Biochemist: The target is bacterial Cys-tRNA(Pro)/Cys-tRNA(Cys) deacylase: MKDKKTHRTNATRILDGLGIKYEVLEYEVDESDLGAENVALKLGLSVSQTMKTIVLKGDKSGFFVCCLGGHREIDMKKLPEVTGDRDIETVPAERLQTLTGYVRGGVSPLGMKKKLRILVDSQILNEDSVSMSAGKRGLQLWLRPSDLVSATEGQVASFSKEKH

The starting nanobody, numbered sequentially, is: QVQLQESGGGLVQAGGSLKLSCTASGLTGKLHFMGWFRQIARKKREFVASIDFSSGSINYLDSVKGRFIISRDDAKNTLYLQMNSLKPEDTAVYYCAALVTGPGALSRPGEEYWGQGTQVTVSS

All structures and binding outcomes here are computed predictions, not measurements.

The first round is E112I, in the binder's CDR3, where the glutamate rests against target S146. What happens?

Structural biologist: Predicted affinity is much higher, and this becomes the reference. I112 keeps S146 and also reaches target L125, so a nonpolar side chain probably suits this spot better than a charge. Elsewhere, binder S57, Y60 and G110 gain hydrogen bonds to target Q155, K78 and S146, respectively.

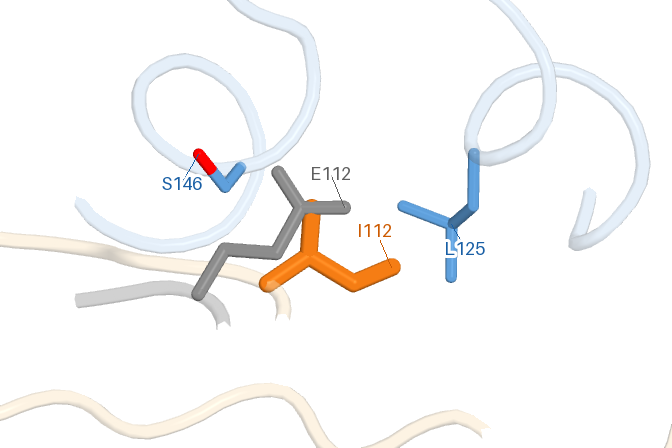
E112I beside target L125 and S146, with the old side chain gray, the new one orange and target residues blue. Here and below, any dashes link polar atoms that lie close in one sampled model; the discussion ignores those that don't recur across predictions.

Biochemist: Next is S55D+R108Q. In CDR2, S55 lies against target Q155, while R108 in CDR3 has no stable partner.

Structural biologist: The pair scores far below the reference in silico. D55 only grazes Q155, Q108 only grazes target S150, and binder N59 loses its hydrogen bond to the backbone of target S158. Aspartate may unsettle CDR2, but the edits' effects cannot be separated.

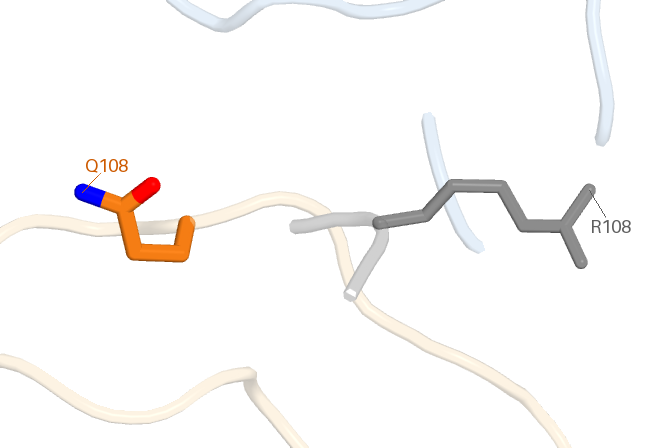
R108Q, with no target residue close enough to draw.

Biochemist: What about F33I+D52F? F33 in CDR1 touches target L125 and V156. D52 in CDR2 sits against target Q155 and hydrogen-bonds to the backbone of V156.

Structural biologist: Predicted binding is greatly reduced. No reliable placement emerges, so new contacts are unknown. Shrinking the aromatic side chain and removing the hydrogen-bond acceptor could each be costly.

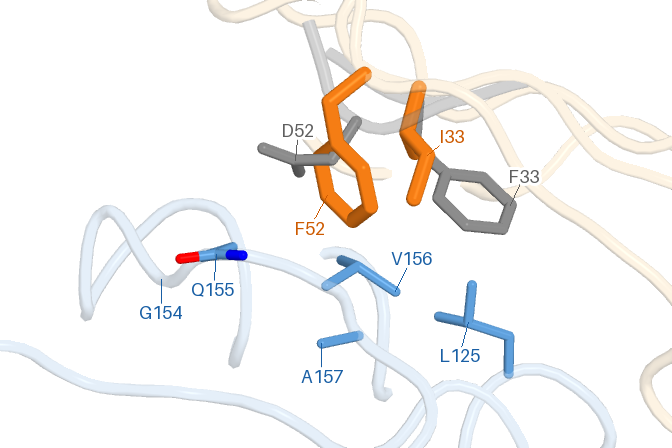
F33I+D52F overlaid on the reference pose, near target L125, Q155 and V156.

Biochemist: And D52S+I112T? That changes the same aspartate, plus the isoleucine touching target L125 and S146.

Structural biologist: It underperforms badly in silico, again with an uncertain pose. Serine may be too short to reach the target backbone, and threonine offers L125 less nonpolar surface. Either could be responsible.

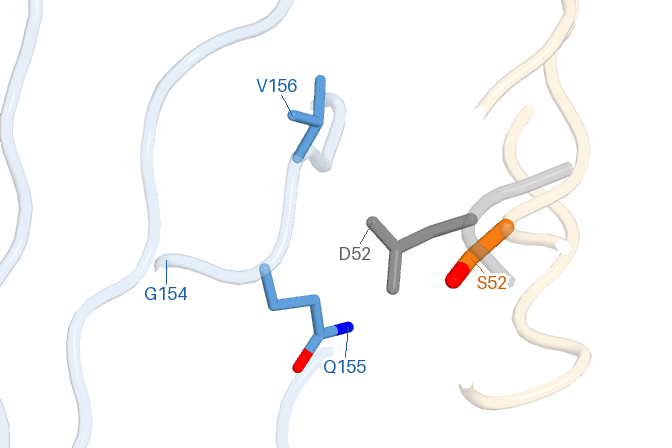
D52S overlaid on the reference pose, near target G154, Q155 and V156.

Biochemist: Now H32K+L99A. H32 in CDR1 touches target V149 and hydrogen-bonds to the backbone of target G154. L99 in CDR3 covers target S146 and V149.

Structural biologist: This is predicted to weaken binding severely. K32 holds no lasting contact, and A99 touches target V156 instead. Binder S55 and S57 lose target Q155, and binder T101 loses target S150. Uncovering V149 from both sides plausibly loosens the surrounding interface.

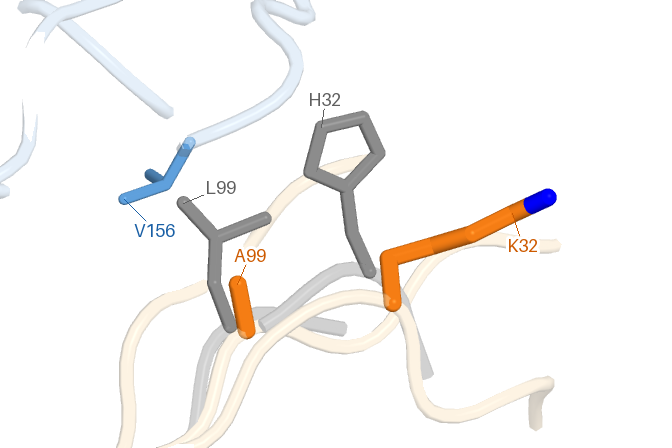
H32K+L99A with target V156.

Biochemist: How does R108E do alone? That arginine has no consistent contact in the reference.

Structural biologist: Predicted binding is essentially unchanged, so we keep R108. E108 hydrogen-bonds to target S150 through its own backbone, which needs no particular side chain. Charge here seems to matter little at this stage.

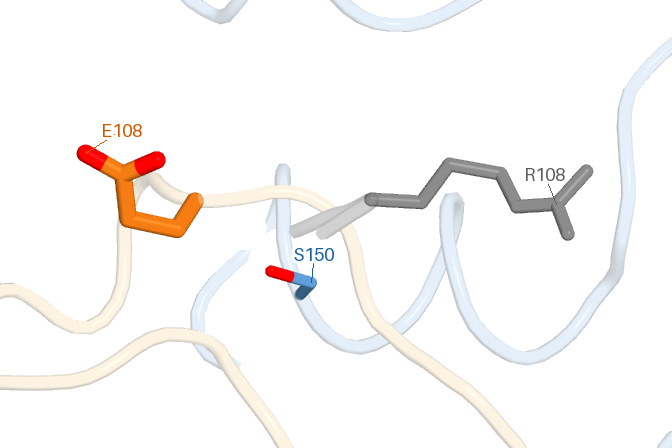
R108E beside target S150.

Biochemist: Then H32M+N59Q. H32 engages target V149 and G154, while N59 in CDR2 lies against target A157 and S158 and bonds to the latter's backbone.

Structural biologist: Predicted affinity is lower. Q59 preserves the asparagine's contacts, but M32 finds no steady partner. Binder F37, D52 and S55 also lose their packing on target L125, bond to V156 and packing on Q155, respectively. Methionine cannot replace histidine's side-chain hydrogen bond, making it the likelier cause, though this is not isolated.

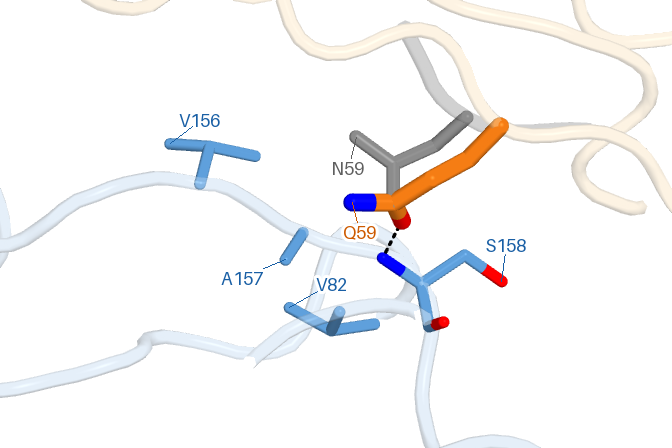
N59Q among target V82, V156, A157 and S158.

Biochemist: What of D52I+R108H? D52 holds target Q155 and the V156 backbone, and R108 remains without a regular partner.

Structural biologist: It scores far below the reference, with no dependable pose predicted. Since position 108 tolerated glutamate, I suspect I52, whose side chain cannot hydrogen-bond. Still, every D52 replacement so far comes with a second edit.

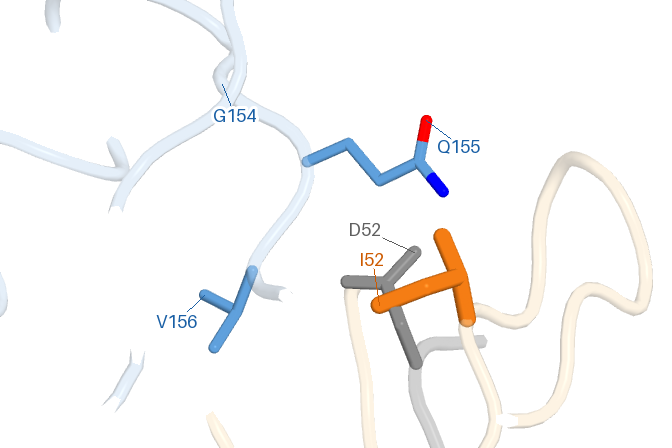
D52I near target G154, Q155 and V156.

Biochemist: Take F33N by itself, replacing the ring that spans target L125 and V156.

Structural biologist: Predicted binding is sharply reduced. N33 keeps V156 but loses L125, while binder P109 and I112 come away from target I20 and S146, respectively. This single edit suggests that the hydrophobic patch needs a large nonpolar partner.

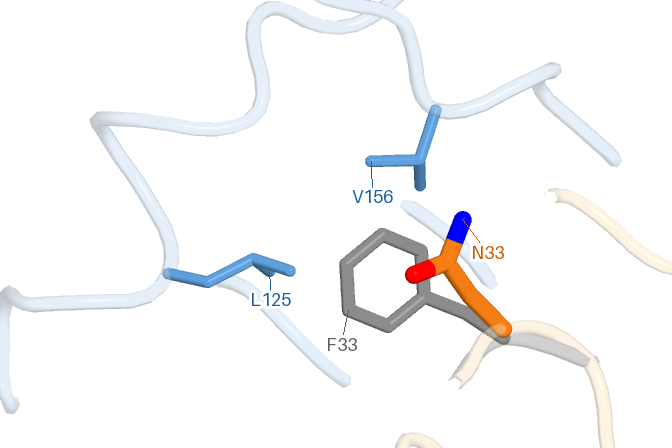
F33N with target L125 and V156.

Biochemist: Next, S55R+S57I in CDR2. Both serines meet target Q155, S55 by packing and S57 by a hydrogen bond.

Structural biologist: The variant underperforms by a wide margin in silico. R55 touches Q155 but also presses against target R117, bringing positive charges together. I57 loses the hydrogen bond and only brushes target V82, R117 and Q155. Repulsion and the missing bond probably both contribute.

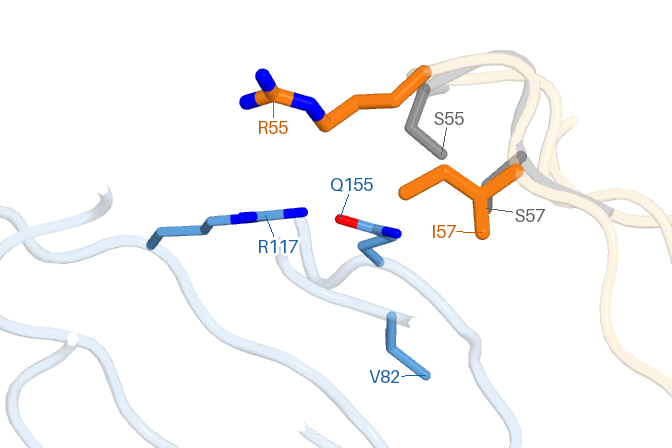
S55R+S57I near target V82, R117 and Q155.

Biochemist: And S55T, which adds just a methyl group to the serine against target Q155?

Structural biologist: It is predicted to weaken binding. T55 still rests on Q155, so the contacts do not explain the drop. The loop may simply prefer a small, unbranched residue.

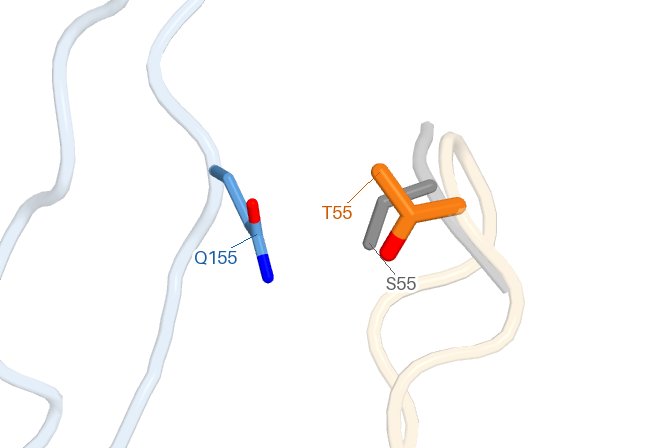
S55T beside target Q155.

Biochemist: Now A105P+L106T, in CDR3. Neither original residue has a lasting target contact.

Structural biologist: The pair outperforms the reference in silico and replaces it, so we carry E112I+A105P+L106T forward. P105 only skims target L18, and T106 skims target G17, L18 and G19. Binder R108, however, gains a backbone-to-backbone hydrogen bond with L18, while binder P109 eases off target I20. The benefit may come from reshaping the loop, perhaps through proline's rigidity, but neither edit can take sole credit.

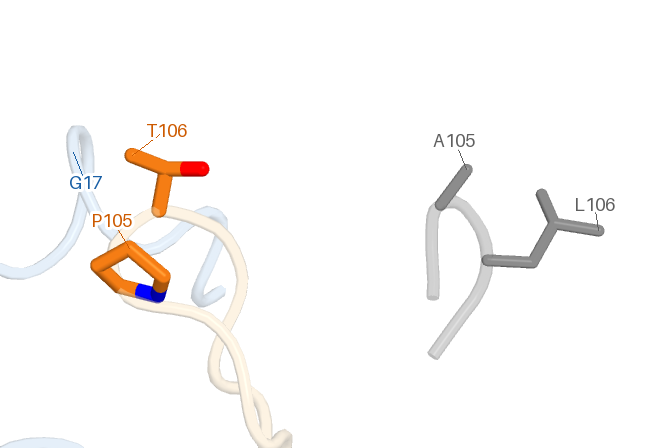
A105P+L106T near target G17.

Biochemist: What about P109T+E111S, in the same loop? P109 lightly touches target L18, I20, R144, D147 and S150, and E111 forms a salt bridge with R144.

Structural biologist: Predicted affinity is about level, and the reference stays. T109 settles against I20, while S111 gives up the salt bridge and only brushes R144 and target S146. Either the bridge is worth little or the new packing offsets its loss.

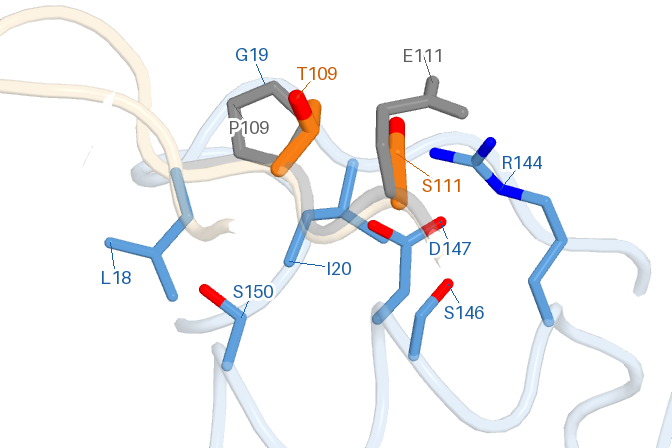
P109T+E111S with target residues including I20, R144 and S146.

Biochemist: Then K30R+H32K, in CDR1. K30 has no regular partner, and H32 meets target V149 and G154.

Structural biologist: Predicted affinity is much lower. R30 finds no partner either, and K32 keeps the G154 bond but loses V149. Binder P109 regains target I20, but binder T101 and R108 leave target S150 and L18, respectively. The disturbance apparently spreads to CDR3, though I cannot assign it to either edit.

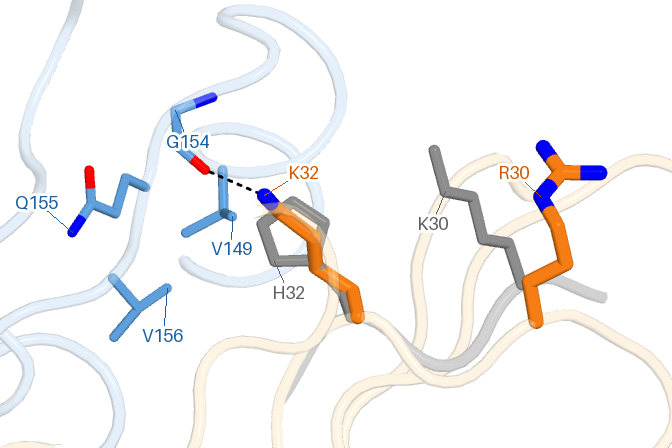
K30R+H32K near target V149, G154, Q155 and V156.

Biochemist: How does H32K+T101I fare? Along with that histidine, it replaces the CDR3 threonine lying against target S150.

Structural biologist: Predicted binding is roughly unchanged, so the reference stands. K32 keeps both V149 and the G154 bond here, and I101 stays on S150, although binder F37 loses target L125. Lysine can apparently stand in for histidine in some settings, perhaps with help from I101.

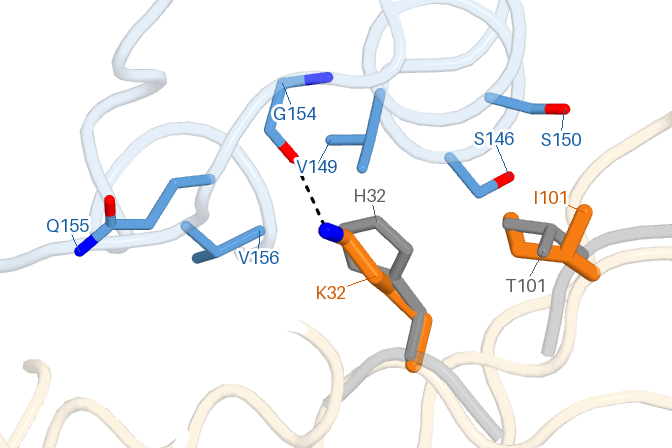
H32K+T101I with target residues including V149, S150 and G154.

Biochemist: And H32K+P109T, changing the histidine on target V149 and G154 and the proline that grazes target I20 and its surroundings?

Structural biologist: It scores below the reference in silico. K32 bonds to G154 but misses V149, and T109 rests on I20. Binder R108 trades its bond with target L18 for bonds with target A151, while binder F37 and T101 lose target L125 and S150, respectively. Among the H32K variants, only the one retaining V149 holds level, suggesting that this packing matters.

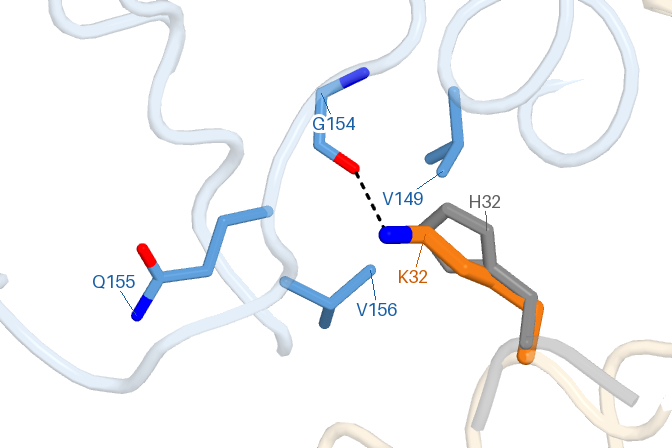
H32K near target V149, G154, Q155 and V156.

Biochemist: So which design is best overall?

Structural biologist: E112I+A105P+L106T, which has a confidently modelled interface and far higher predicted affinity than the start: QVQLQESGGGLVQAGGSLKLSCTASGLTGKLHFMGWFRQIARKKREFVASIDFSSGSINYLDSVKGRFIISRDDAKNTLYLQMNSLKPEDTAVYYCAALVTGPGPTSRPGEIYWGQGTQVTVSS

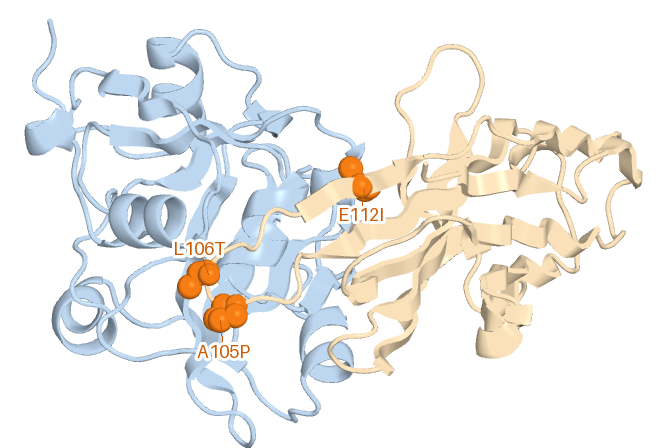
The final complex, with the target pale blue, the binder pale orange and side chains that differ from the start as orange spheres.

Biochemist: What does this target want from a binder?

Structural biologist: The predictions favor large nonpolar side chains over target L125, V156 and V149, supplied by binder F33, F37, L99 and I112. At binder position 32, they favor a residue that both covers V149 and bonds to the G154 backbone, as histidine does.

Along target Q155 to S158, they favor compact polar residues: binder D52, S55, S57 and N59. In CDR3, they favor P105 with T106, in a loop whose backbone bonds to target L18, R144, S146, D147 and S150. Binder D62 and K65 add framework salt bridges to target K78 and E81, though no edit tests these.

The predictions argue against a small polar residue at binder position 33 and even modest extra bulk at 55. Less directly, they discourage losing D52, uncovering target V149 or placing a positive charge beside target R117.